Design review of a minibinder against an acyl carrier protein

The starting design is a 90-residue minibinder that lays two helices and their connecting loop against an acyl carrier protein from the Bacteroidota/Chlorobiota group. All structures here are modeled, so every effect on binding is a prediction rather than a measurement.

Target sequence: MEKELFEQLEDILELDPGTVTLTDTFRDYDNWDSMANLSVIAMLDDSFGVHIASQDFKNLITVGDLAEEVKKRMA

Starting design: SNPFMTEEELLDELMEEKLRNHRKVFDIIMSRPNISPEVRRELLKELIESLEGQIRFLEKLEREGKLSEKLAEIKEDFKRILREAEREYQ

The predicted pose of the binder on its target:
Amino acid sequence: MEKELFEQLEDILELDPGTVTLTDTFRDYDNWDSMANLSVIAMLDDSFGVHIASQDFKNLITVGDLAEEVKKRMA
Amino acid sequence: SNPFMTEEELLDELMEEKLRNHRKVFDIIMSRPNISPEVRRELLKELIESLEGQIRFLEKLEREGKLSEKLAEIKEDFKRILREAEREYQ
């Protein structure tokens, strides 16, 4: 699960494979823009069946925060 | 990017990047096969609101006489994405 999440984030943000780590603050990635959250929310629903509303997404800071939230919501 | 760009050229490049990012998000929302209809609708709504904001900004520049030929093209491209998104949102 974390491996796939990292790969999807690397694809969306156009980062080299293996770049993403749990301690990264994802908004600090060079390619993170104001619309990147929508792409990630779409990917989470598509790939994991997890919906995080934009207002809740604002509370997540690190990739680890995101991974933990995804694990929590997977049923 | 060119470090000696004018303010006008810098704005053109910024808005081109914003245009690309909005198009990319729209394509992702519409192309991923397993996004639920409810989530797709929410994402389209937020995309539409963002597109409307970009267009309003460019219309303000136009009223101020600051809309370059490139920015005029970008404004029309934002409007095209907006019409596409609105069609899907219905």

The binder's first helix sets H22, V25 and I28 against the target's M35, L38 and S39, while binder N21 hydrogen-bonds to target D33 and binder K24 pairs with target E14. In the loop, binder R32, N34 and S36 engage the target's acidic D45 and D46. The second helix returns along the same face, with binder L43 on target L38, I41 and A42, and binder E46 and S50 beside target L38 and M35. Each trial mutates the binder and is compared with the baseline, the best design up to that point.

The first trial is V25L, and with it the baseline is predicted to be outperformed. Valine packs against target M35 and L38, whereas leucine lies on L38 and S39. Its extra reach probably fills this largely nonpolar spot better, and leucine also suits a helix. Nearby, binder N21 gains hydrogen bonds to the side chain and backbone of target N31, and binder K24 trades its bonds to target I12 and E14 for one to the D11 backbone. Binder I35 leaves target A42. V25L is carried forward.

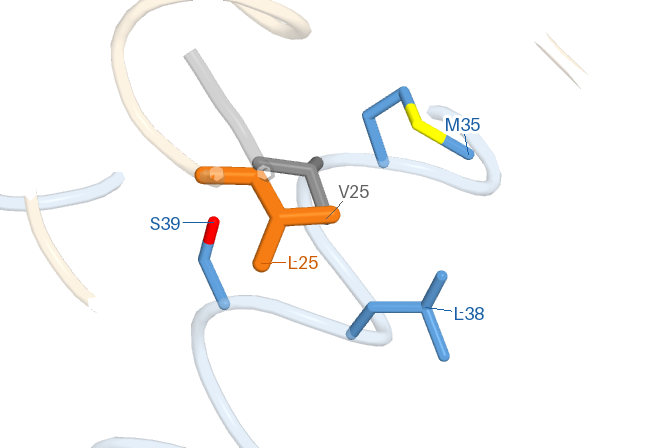
V25L beside target M35, L38 and S39, with the old side chain gray, the new one orange and target residues blue. Dashes in these pictures mark polar contacts in a single prediction; only those that persist from model to model count as bonds in the text.

For N21H+S36Y, predicted binding goes down sharply. In the baseline, binder N21 bonds to target N31 and D33, and the backbone of binder S36 bonds to target D45. The variant has no reliable placement on the target. Histidine may not reproduce the amide's bonding geometry, or tyrosine may crowd the loop, but the two effects cannot be separated.

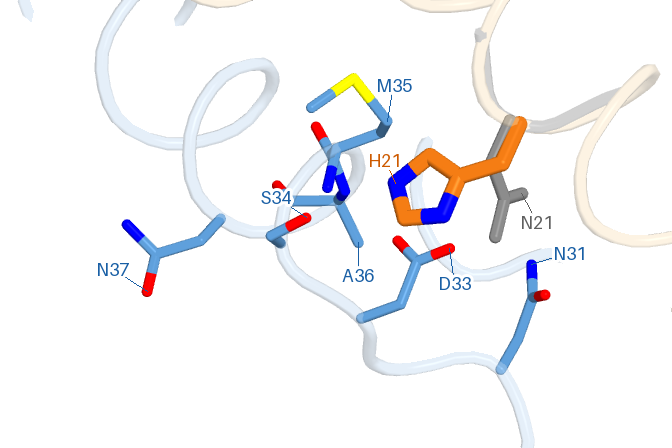
N21H laid onto the earlier pose, near target N31, D33 and M35.

With L43Y, the binder's modeled hold loosens greatly. Leucine here rests on target L38 and A42, and with tyrosine the model cannot settle on a binding mode. This mutation stands alone, so the loss belongs to position 43. A long ring ending in a hydroxyl probably fits poorly against so close and nonpolar a surface.

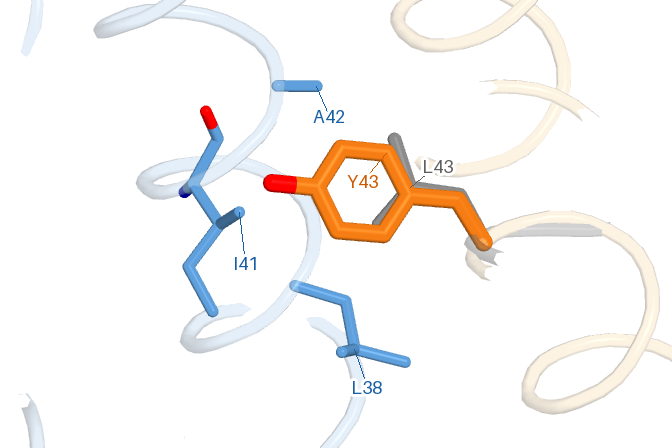
L43Y laid onto the earlier pose, with target L38, I41 and A42.

If R20Q+L25E goes ahead, the baseline is expected to remain by far the better binder. Binder R20 only grazes target E14, while binder L25 sits squarely on target L38 and S39. No dependable complex emerges. Burying a carboxylate against an already acidic target is the likelier cause, although the loss of arginine's positive charge may contribute.

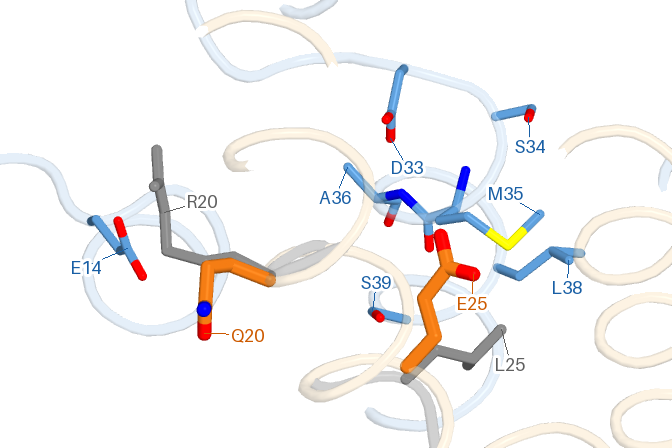
R20Q+L25E laid onto the earlier pose, near target E14, M35, L38 and S39.

L47H sends predicted binding steeply down. This second-helix leucine just brushes target M35, and histidine makes similarly faint contact with M35 and L38. Binder L25 picks up target M35, but binder N21 loses its bonds to target N31 and its packing on D33. The local contacts do not explain so large a drop. Leucine may be supporting the packing between the binder's own helices.

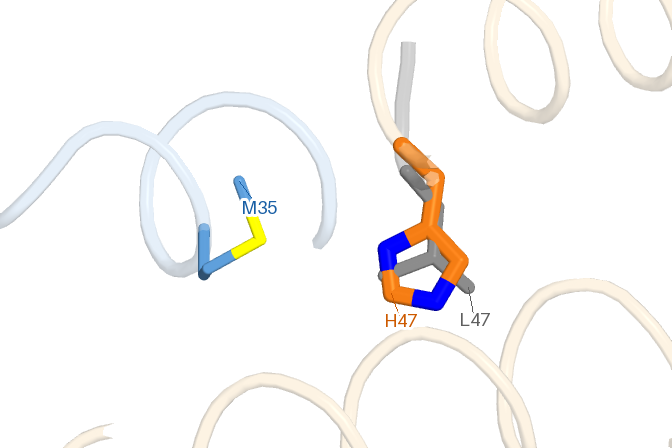
L47H next to target M35.

With E42N+E46H, the computed hold is essentially unchanged, and the baseline stays. Binder position 42 has no consistent target contact with either side chain, and histidine at 46 leans on target L38 as glutamate does. Binder N21 loses its bond to the side chain of target N31. Both mutated positions appear to have some latitude, and removing these two negative charges brings no evident gain.

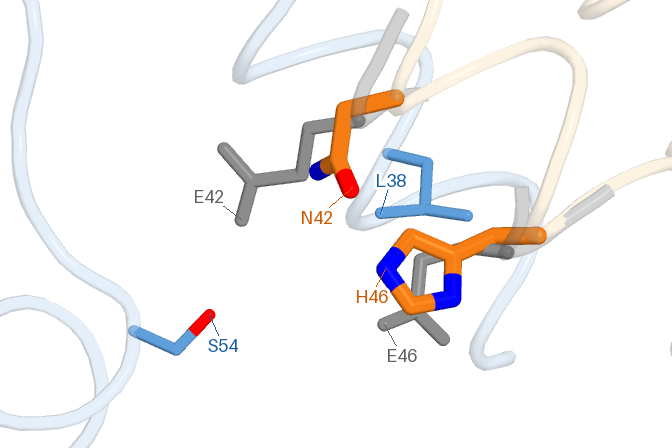
E42N+E46H, with target L38 and S54.

Against L25M+V39I, the baseline is predicted to bind far better. Binder L25 covers target L38 and S39, and binder V39, early in the second helix, touches target D45. Both replacements remain hydrophobic, yet the variant finds no convincing pose. Shape may therefore matter as well as polarity, though either the flexible methionine or the larger isoleucine could be responsible.

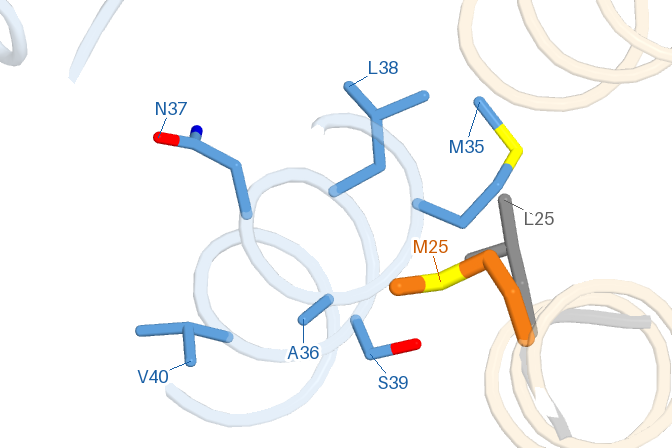
L25M laid onto the earlier pose, near target M35, L38 and S39.

For P33T, expected binding falls a long way. The binder's proline hardly reaches target D46, but with threonine the position of the whole binder becomes uncertain. Direct contact cannot account for this. Proline restricts the backbone, and it plausibly holds the loop in the shape that presents binder R32 and N34 to target D46.

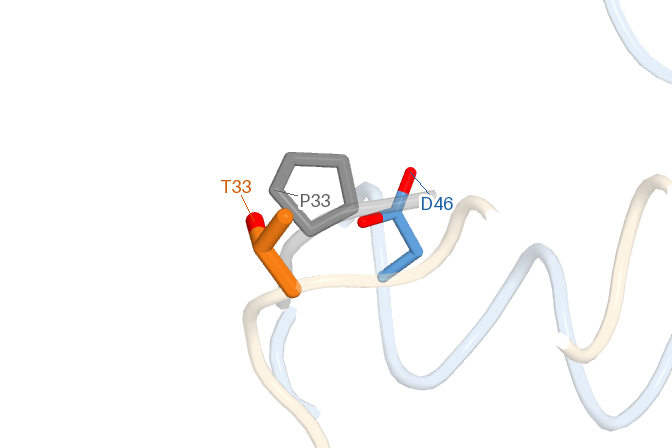
P33T laid onto the earlier pose, beside target D46.

With L25F+I35F, the predicted hold becomes much looser. The mutations put aromatic rings where binder L25 meets target L38 and S39 and where binder I35 meets target D46, and no trustworthy pose results. One or both rings may be too bulky to let the helices lie against the target.

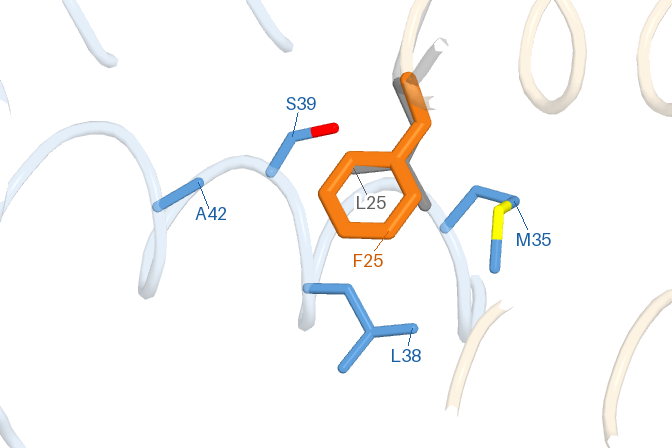
L25F with target M35, L38, S39 and A42.

If E17M+E46R is adopted, the baseline is expected to be outperformed. Binder E17, on the first helix, barely reaches target D30 and N31, whereas methionine packs against N31. Arginine at binder position 46 keeps the contact with target L38, and binder N21 gives up its bond to the side chain of target N31. The new packing may help, as may removing an acid near target D30 and making the binder less negative overall. Neither mutation is tested alone, so the credit stays with the pair. Both join V25L in the baseline.

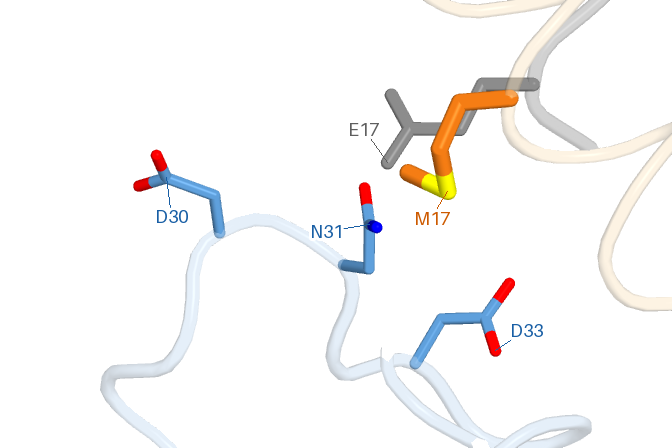
E17M near target D30, N31 and D33.

For S36R+L43H, modeled binding drops heavily. The baseline has a backbone bond from binder S36 to target D45, and binder L43 on target L38 and A42. The variant cannot be placed with confidence. Arginine might seem suited to the nearby acids, but any effect it has is confounded with putting a polar ring on a nonpolar patch.

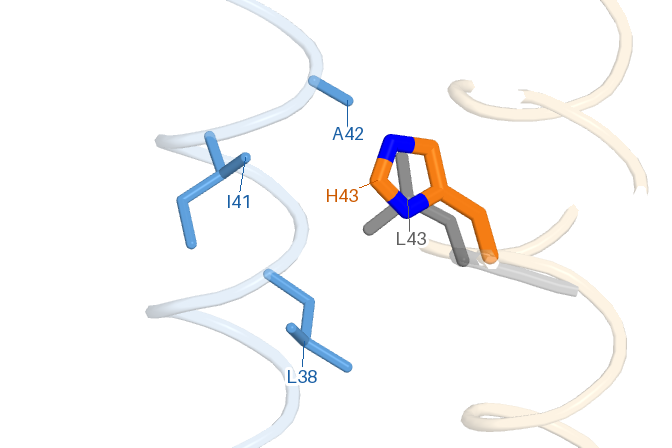
L43H laid onto the earlier pose, with target L38, I41 and A42.

With L43H alone, the predicted hold again loosens greatly. Replacing the leucine that covers target L38 and A42 is enough to leave the pose unresolved, so the preceding result says little about S36R. Together with L43Y, this suggests that the site accommodates an aliphatic side chain much better than a polar ring.

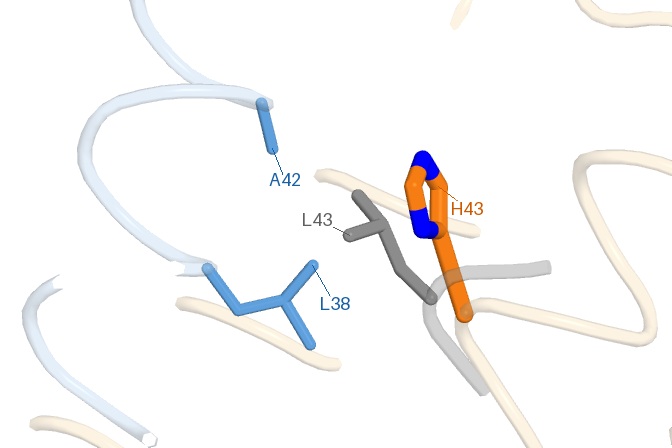
L43H beside target L38 and A42.

If L43H+S50H goes ahead, the baseline is predicted to stay far ahead. The added mutation enlarges the binder serine that touches target M35, and there is still no credible complex. S50H does not compensate for the change at position 43, and its own effect remains unknown.

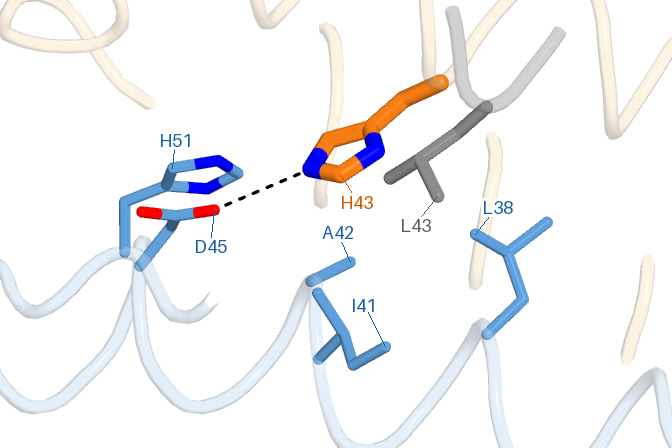
L43H among target L38, I41, A42, D45 and H51.

For M30V+L43H, computed binding is also far lower. Binder M30, late in the first helix, makes no regular contact with the target, and valine there does not restore a defined pose. Losing the leucine on target L38 and A42 is sufficient explanation.

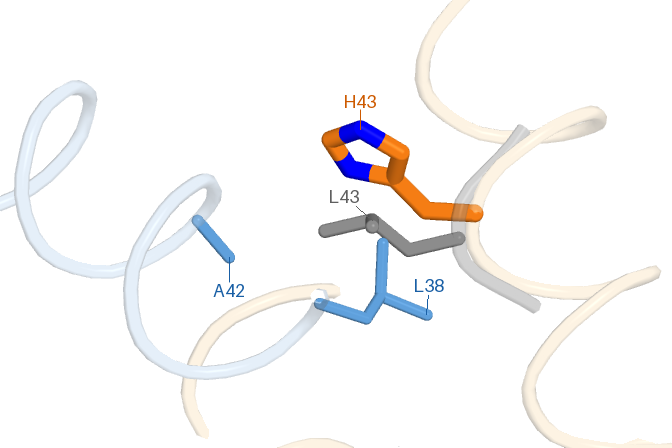
L43H with target L38 and A42.

With H22S+L43H, the expected hold is much weaker. The variant shortens the binder side chain resting on target M35 while again replacing the leucine on target L38 and A42. Its placement is unreliable, as it is with L43H by itself, so nothing can be assigned to the serine.

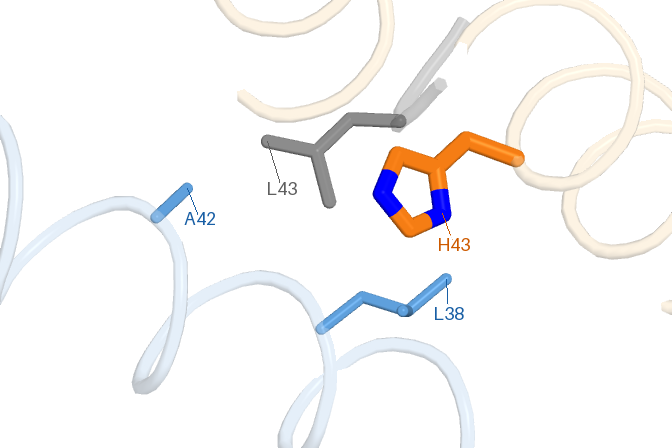
L43H against target L38 and A42.

If H22S is made alone, the baseline is predicted to be roughly matched. Histidine packs on target M35 and serine only skims it, while binder R46 gains a hydrogen bond to target S54. The histidine contact seems dispensable, or the new bond offsets its loss. The mutation is not carried forward.

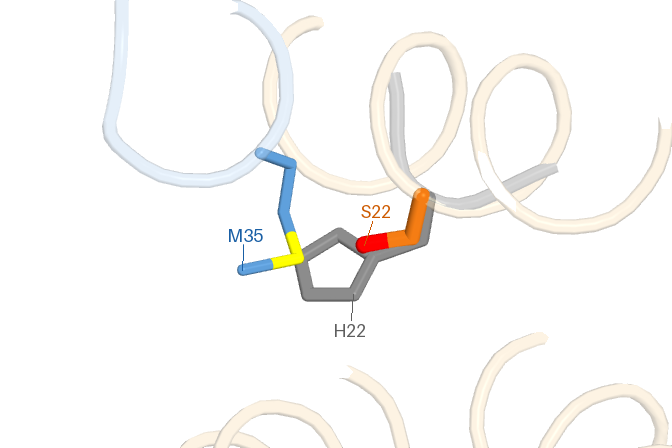
H22S beside target M35.

For H22R+R32M, predicted binding goes down substantially. Arginine at binder position 22 keeps target M35 and adds a salt bridge to target D33, and binder L25 also reaches M35. Methionine at binder position 32 still packs on target D46, but arginine's salt bridge to it and hydrogen bond to target Q8 are gone. Binder I35 loses its contact with target D46 too. Since position 22 tolerates serine, the weakened loop is the more likely cause, although R32M is not isolated.

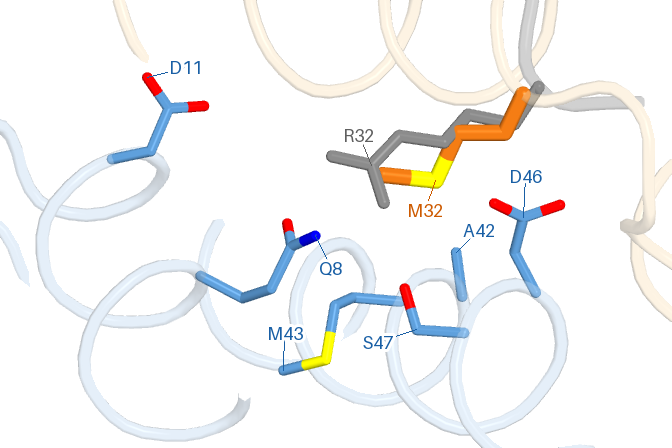
R32M near target Q8, M43, D46 and S47.

The best design overall is the starting sequence with E17M+V25L+E46R. It is predicted to bind far better than the start, with a confidently modeled interface.

Final design: SNPFMTEEELLDELMEMKLRNHRKLFDIIMSRPNISPEVRRELLKRLIESLEGQIRFLEKLEREGKLSEKLAEIKEDFKRILREAEREYQ

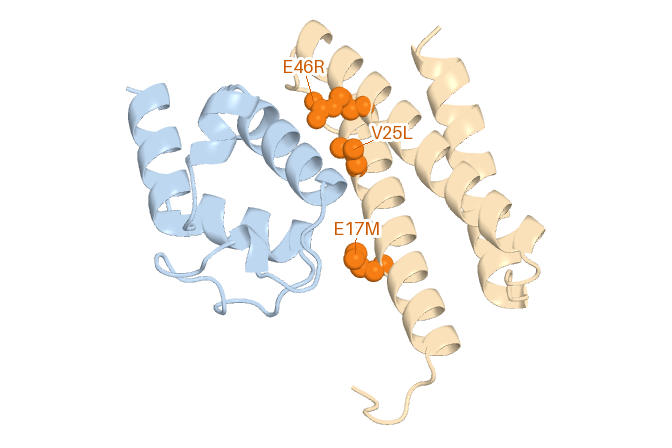
The final complex, with the target pale blue, the binder pale orange and the side chains that differ from the start shown as orange spheres.

The predictions favor a binder that covers the target's L38, S39 and A42 with aliphatic side chains, here leucines at binder positions 25 and 43. Polar rings at 43 are disfavored. Glutamate, methionine and phenylalanine at 25 all appear in much poorer variants, though always alongside another mutation. Around this center, the models favor keeping binder N21 for target N31 and D33, binder R32 for target Q8 and D46, and the backbone bonds from binder N34 and S36 to target D46 and D45. Binder P33 and L47 are worth preserving despite their faint contacts, probably because they maintain the binder's shape. There is more freedom at binder positions 22, 42 and 46, and along the edge of this acidic target the predictions prefer methionine at 17 together with arginine at 46 over the original glutamates.